Side-chain swaps in a minibinder against a DUF4123 protein

The starting design was a helical minibinder of 94 residues that lay against its target, a DUF4123 domain-containing protein from Burkholderiales, mainly through its second and third helices. All structures and outcomes described here were computed, and none was tested in the laboratory.

Target sequence: MMNTAHWRVQELQHHSADIAWLNAEDARRAYEVAGLHDSKTHFGLNVNTVDSIERLVFGNDAATATKWLRARMPGTQQIVVVFGEDECFLCSSVFLVENWSDIFVPSRDDAMIYSHDTPLILFYCHENEIEVGQRRVFD

Starting design: MSEEEEEMVEEALEAVPDTVEEMVEEAFREFGMEDEEPEDTEELMNRILGFIAILAREYLENNEGVELEDVIDFILDAADVASYDVVLSRKKRQ

Structure prediction before any mutation:
């Protein structure tokens, strides 16, 4: 069961039209999928299960980061954003590209983001860095 | 990785194909895709076996004192999750 009183749900309530929080069962499944691709050596993507990993340090220039993400998230895809076992939501890739800087807080958040439609997977880490790659299990 | 550990991975991978095939079939049923052809099930099973082989090797590299039974349990848990992910993605593309 999704906890609507959860602090992150409250923090992101201004995006409620674009975010669909997962119930407990679906969040557990998403968390498990995300877990297949966690790195054992750094806050990031597992180089053994994810191909073509590219990394960006976001710095202070959100517009440059947005362009970088847009180039790597083509079209409109349904994606899952996984902060934790009970903190997962669905959104469009377009929404994420346009709003990542409002969603992810440096020094606080780590999140795995993966596509339901393509092998695309990303890891945002609390050092304000992102990795993007392709899950091997799809192809 | 030692020769002994490689042999353990190979042995674990030989023990699981029937169970992984059943996991793919169950995922098809969960998503209402019971009419998929046998060749499609076999293709997904083989893809998942290749994937969990990677995870098995990683598991042994990062953990000591691991028995064959532990490897089998680990890769079966991973295969169940991978089956779900792959079949869901296949359904979304339809």
């Amino acid at each position: 069961m999704m906890n609507t009183a959860h602090w992150r749900v409250q923090e992101l309530q201004h995006h409620s039209a674009d975010i669909a929080w997962l119930n407990a069962e679906d969040a557990r499944r998403a968390y498990e999928v995300a877990g297949l691709h966690d790195s054992k050596t750094h806050f990031g993507l597992n180089v053994n299960t994810v191909d073509s990993i590219e990394r960006l340090v976001f710095g202070n220039d959100a517009a440059t980061a947005t362009k970088w993400l847009r180039a790597r998230m083509p079209g409109t895809q349904q994606i899952v954003v996984v902060f934790g076992e009970d903190e997962c939501f669905l959104c469009s890739s377009v929404f994420l590209v346009e709003n990542w800087s409002d969603i992810f807080v440096p020094s606080r958040d780590d999140a795995m983001i993966y596509s339901h439609d393509t092998p695309l997977i990303l890891f945002y880490c609390h050092e304000n860095e992102i990795e993007v790659g392709q899950r091997r299990v799809f192809d | 990785m030692s020769e002994e550990e490689e042999e353990m991975v190979e042995e674990a991978l030989e023990a699981v194909p029937d169970t992984v095939e059943e996991m793919v079939e169950e995922a098809f049923r969960e998503f209402g895709m019971e009419d998929e052809e046998p060749e499609d099930t076999e293709e997904l099973m083989n893809r998942i076996l290749g994937f969990i082989a990677i995870l098995a090797r990683e598991y042994l590299e990062n953990n000591e004192g691991v028995e064959l039974e532990d490897v089998i349990d680990f890769i079966l848990d991973a295969a169940d999750v991978a089956s779900y992910d792959v079949v869901l993605s296949r359904k979304k593309r339809q």

At the centre of the interface, the binder's Phe51 and Val81 covered a largely hydrophobic patch that included the target's Val33, Leu36 and Val137. Around it, the binder's Glu30 and Asp80 formed salt bridges with target Arg29, and Asp85 paired with target Arg135. On helix 2, Ile54 and Glu58 met the target loop around Asn48, while the end of helix 3 rested on target His116.

The first trial made two swaps in helix 3, Y84E and D85E. Tyr84 had lain against the target's Arg29 and Val33, and Asp85 had touched Val33 while pairing with Arg135. The variant ranked lower than the starting design. Both glutamates formed salt bridges, and Glu85 also reached target His37 and Val137, but the tyrosine's packing and the binder's Glu30 bridge were gone. The added charge may have been a poor trade for an aromatic ring.

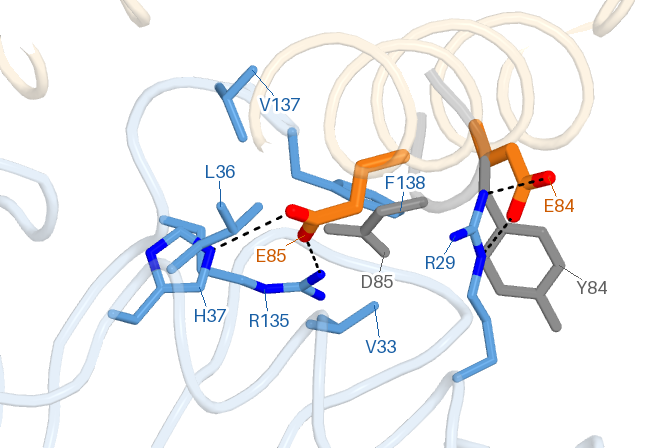
Y84E and D85E are shown near target Arg29, Val33, His37 and Arg135, with old side chains in gray, new ones in orange and target residues in blue. Only one of the repeated predictions is pictured each time, with dashes for its possible hydrogen bonds; the text follows the consensus of the predictions, so the two can differ.

The second trial, S89N, replaced a helix 3 serine that hydrogen-bonded to the backbone of target His116 and touched Phe138. This design ranked higher and became the parent sequence. Asn89 made the same contacts, so they did not explain the gain, although the longer amide may have reached the backbone more comfortably.

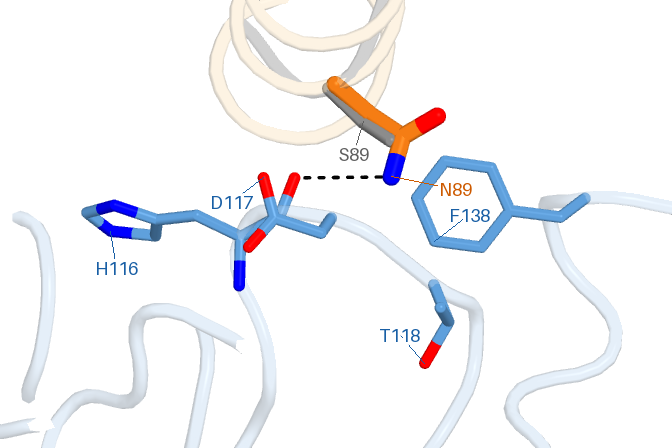
S89N is shown beside target His116, Asp117, Thr118 and Phe138.

The third trial combined A78L and V81S in helix 3. Ala78 had only grazed target Leu36, whereas Val81 had nestled among Glu32, Val33 and Leu36. The pair ranked far lower, and the binder could not be placed reliably on the target. Serine probably left the hydrophobic patch poorly covered, and leucine may have crowded it, but the effects could not be separated.

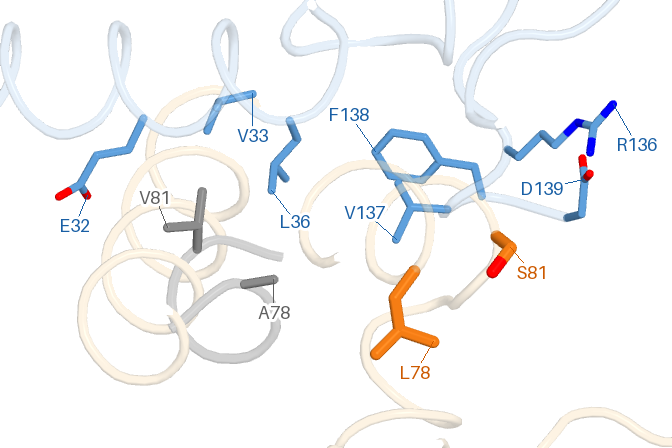
A78L and V81S are laid onto the parent's pose near target Glu32, Val33 and Leu36.

In the fourth trial, V81I enlarged that same valine, and N89H replaced the asparagine bonded to the backbone of target His116. The result ranked lower than the parent sequence. Ile81 kept the valine's partners, but His89 lay against target Thr118 and Phe138 without the hydrogen bond, and the binder's Asp80 lost its bridge to Arg29. Either polar loss could have contributed.

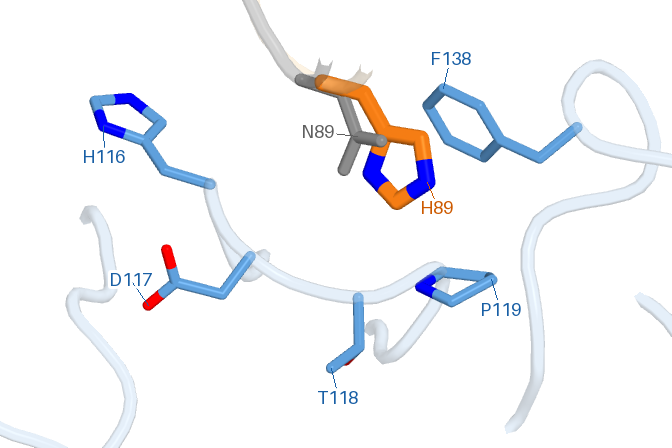
N89H is shown with target His116, Thr118 and Phe138.

The fifth trial paired D85R with L88I. Asp85 had bridged to target Arg135 and touched Val33 and Phe138, while Leu88 had leaned on His116. This variant ranked far lower, with no dependable docked arrangement. A likely cause was the charge reversal, which would have set one arginine against another, though the branched isoleucine may have played a part.

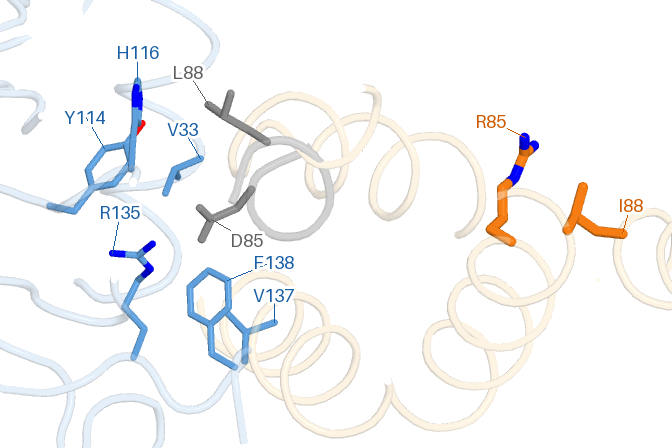
D85R and L88I are laid onto the parent's pose near target Val33, His116 and Arg135.

The sixth trial introduced V81Y at the contact with target Glu32, Val33 and Leu36, and N89I at the contact with His116 and Phe138. The design ranked far lower, and its position on the target was uncertain. Tyrosine may have been too large for the valine's site, and an isoleucine side chain could not have supplied the asparagine's hydrogen bond.

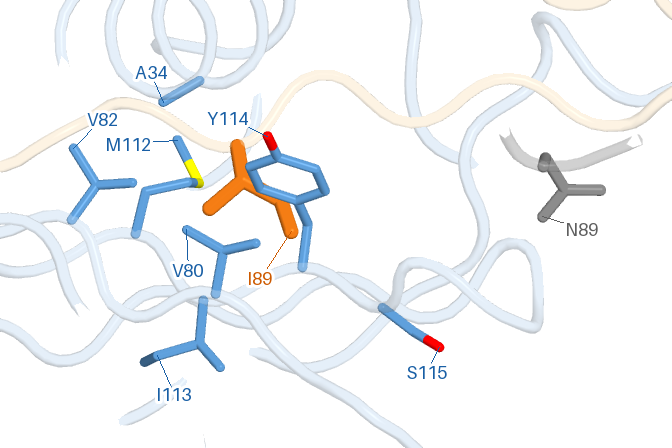
N89I is laid onto the parent's pose, with target residues including Met112, Ile113, Tyr114 and Ser115.

The seventh trial placed L55R in helix 2 and A78P in helix 3. Both old residues had brushed target Leu36, and Leu55 had also skimmed Thr49. Together the swaps ranked far lower. Arg55 sat close to the like charge of target Lys40, Pro78 still made little contact, and the binder lost its Asp80 salt bridge and Asn89 hydrogen bond. Repulsion and a helix strained by proline were both plausible causes.

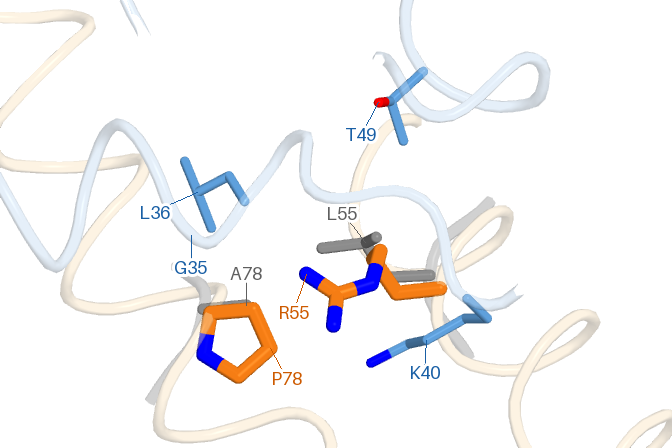
L55R and A78P are shown near target Leu36, Lys40 and Thr49.

F51V and L88K made up the eighth trial. Phe51 had reached from helix 2 across the target's Leu36, His37, Thr49 and Val137, and Leu88 had touched His116. The variant ranked far lower and gave no trustworthy complex. Valine was probably too short to span the ring's site, although the lysine's share was unknown.

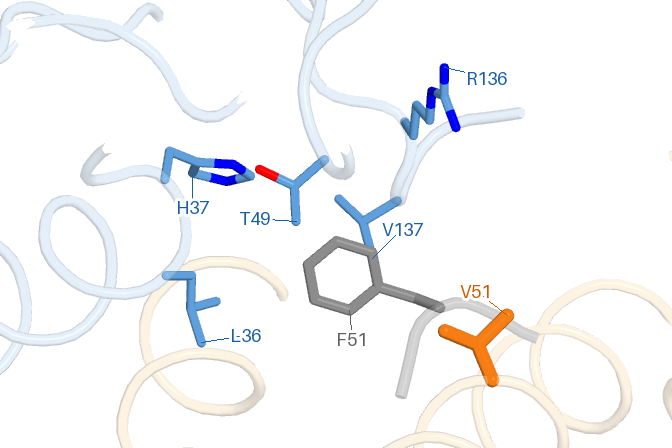
F51V is laid onto the parent's pose among target Leu36, His37, Thr49 and Val137.

The ninth trial joined E43R to V81I. Glu43, on helix 2, had made no steady target contact, while Val81 had sat on Glu32, Val33 and Leu36. This combination ranked higher, and both swaps joined S89N in the parent sequence. Arg43 formed a salt bridge with target Asp139, the binder's Leu44 settled against that aspartate, and Ile81 kept the valine's partners. Asn89 now bonded to target His116 itself in place of its backbone, and the Asp80 bridge was lost. The new charge pair was a plausible source of the gain, but neither swap was tried alone.

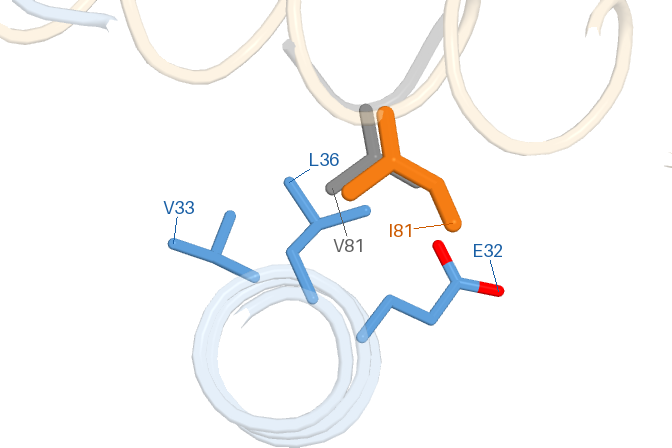
V81I is shown against target Glu32, Val33 and Leu36.

The tenth trial, L88F, put a ring in place of the leucine resting on target His116. It ranked lower. Phe88 still touched His116, but the binder's Asn89 lost its hold on that residue, and a new bridge from Lys92 to target Asp117 evidently did not compensate. The larger side chain may have disturbed its neighbour's fit.

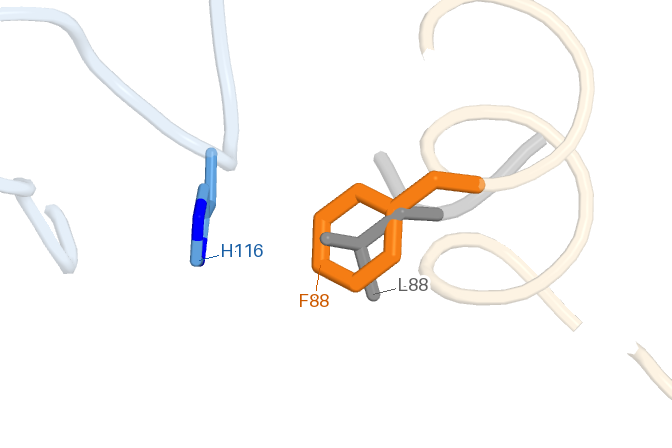
L88F is shown beside target His116.

In the eleventh trial, A78I enlarged the alanine at the edge of target Leu36. This single swap ranked far lower than the parent sequence. Ile78 made fuller contact with Leu36, yet further along helix 3, Asn89 let go of target His116 and Lys92 lost a backbone hydrogen bond with target Gln78. Bulk at this position probably shifted the helix, so that a local gain came at a cost elsewhere.

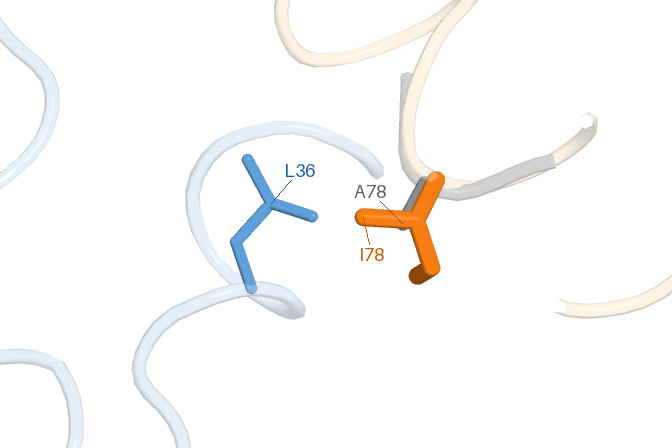
A78I is shown beside target Leu36.

The twelfth trial made the swaps L44F and Y84R, where leucine had touched target Asp139 and tyrosine had lain along Arg29. The pair ranked far lower. Neither new side chain held a steady contact, and the binder lost packing on target His116 as well as a bridge from its Arg90 to Asp139. Arg84 may have been repelled by Arg29, and Phe44 may have fitted poorly.

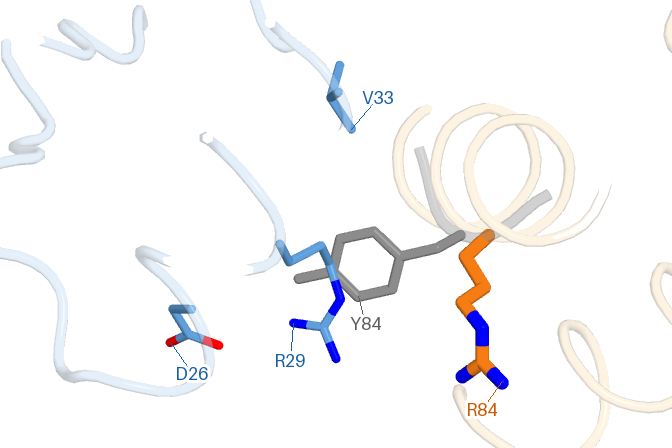
Y84R is shown near target Asp26, Arg29 and Val33.

The thirteenth trial combined E10Q, at a helix 1 position with no lasting target contact, and R47S, which removed a helix 2 arginine bonded to the backbone of target Phe138. The variant ranked about level, and the parent sequence was kept. Neither new residue engaged the target, which suggested that the arginine's hydrogen bond was dispensable.

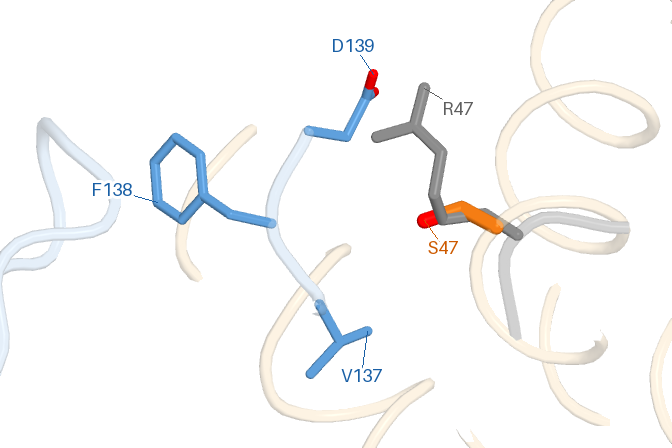
R47S is shown near target Val137, Phe138 and Asp139.

In the fourteenth trial, E30D shortened the helix 1 glutamate paired with target Arg29, and N89P replaced the asparagine on His116 and Phe138. The design ranked far lower. Asp30 had no steady partner, Pro89 scarcely reached His116, and the binder's Arg43, Leu44 and Arg90 all lost target Asp139. Aspartate may have been too short, while proline lacked a hydrogen-bond donor and probably distorted the helix.

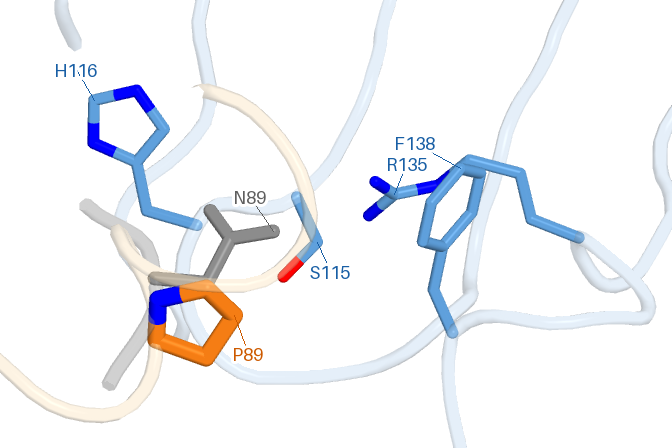
N89P is shown with target Ser115, His116, Arg135 and Phe138.

The fifteenth trial, Y84W, enlarged the ring lying along target Arg29. It ranked lower than the parent sequence. Trp84 kept that contact and added Val33, but the binder's Asn89 again parted from target His116. The wider ring may have nudged helix 3 away from its better fit.

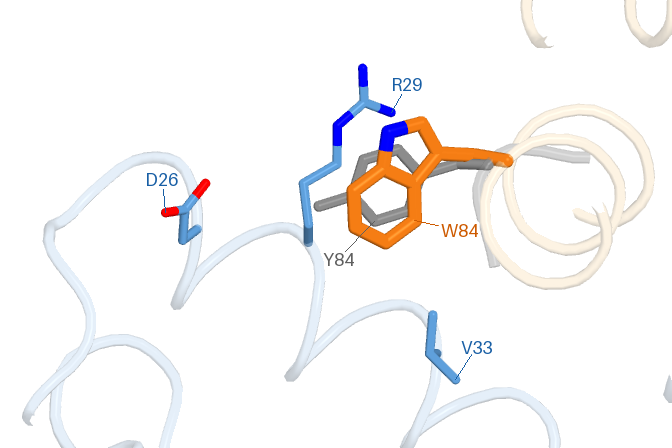
Y84W is shown near target Asp26, Arg29 and Val33.

The sixteenth trial returned to the alanine skimming target Leu36, with A78V. Valine ranked lower, though less severely than isoleucine had. Val78 pressed against Leu36 and the binder's Arg47 settled on target Val137, Phe138 and Asp139, but Arg43 and Leu44 lost Asp139. The order of alanine, valine and isoleucine suggested that there was little spare room here, although helices also tend to prefer alanine to beta-branched residues.

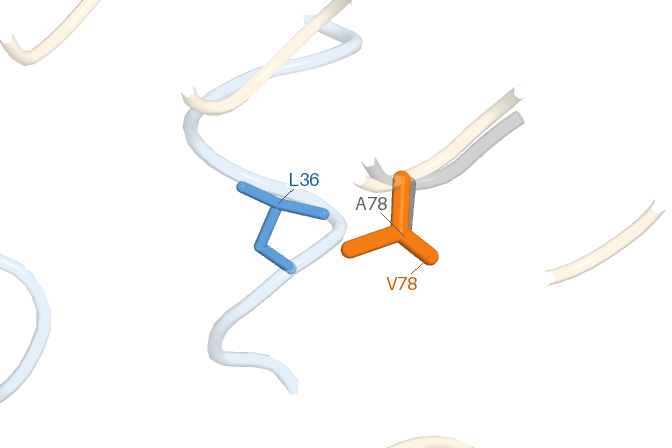
A78V is shown beside target Leu36.

The seventeenth trial paired F51L with Y84W, changing the ring that spanned target Leu36, His37, Thr49 and Val137 and the ring on Arg29. This variant ranked far lower. Leu51 touched only target Thr49 and Phe138, Trp84 stayed on Arg29, and the binder's Arg43 and Leu44 came away from Asp139. Since Y84W alone had cost less, losing the phenylalanine probably added to the damage.

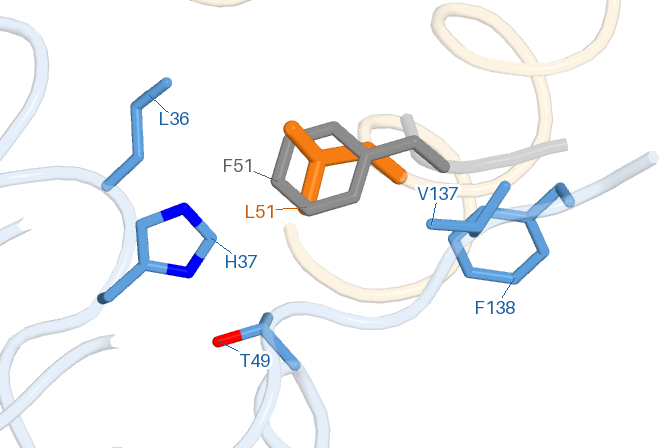
F51L is shown among target Leu36, His37, Thr49, Val137 and Phe138.

The best design overall carried E43R, V81I and S89N. It ranked higher than the start, and its interface was predicted with confidence.

Final design: MSEEEEEMVEEALEAVPDTVEEMVEEAFREFGMEDEEPEDTERLMNRILGFIAILAREYLENNEGVELEDVIDFILDAADIASYDVVLNRKKRQ

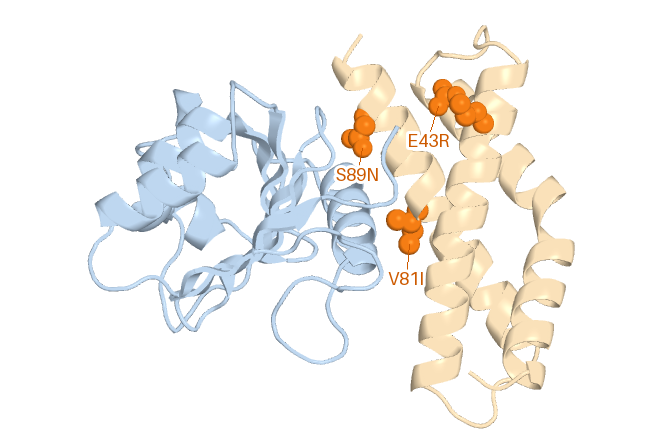
The whole final complex is shown with the target in pale blue, the binder in pale orange and the side chains changed by E43R, V81I and S89N as orange spheres.

Taken together, the predictions favored a binder with phenylalanine at position 51 and a medium aliphatic residue, isoleucine or valine, at 81, covering the target's patch around Leu36. They favored a small alanine at 78, tyrosine at 84 along target Arg29, and leucine at 88 with a hydrogen-bonding asparagine at 89 against target His116. At the rim they favored opposite charges, with the binder's Glu30, Asp85 and Arg43 facing the target's Arg29, Arg135 and Asp139 respectively, although that evidence came from paired swaps. Binder Arg47 appeared replaceable, and Ile54 and Glu58 were never varied. The predictions disfavored extra bulk at 78, 84 and 88, even where it added local contact. With less certainty about the individual swaps, they also disfavored a smaller residue at 51, serine or tyrosine at 81, proline in helix 3, and positive charges facing the target's Arg29, Lys40 or Arg135.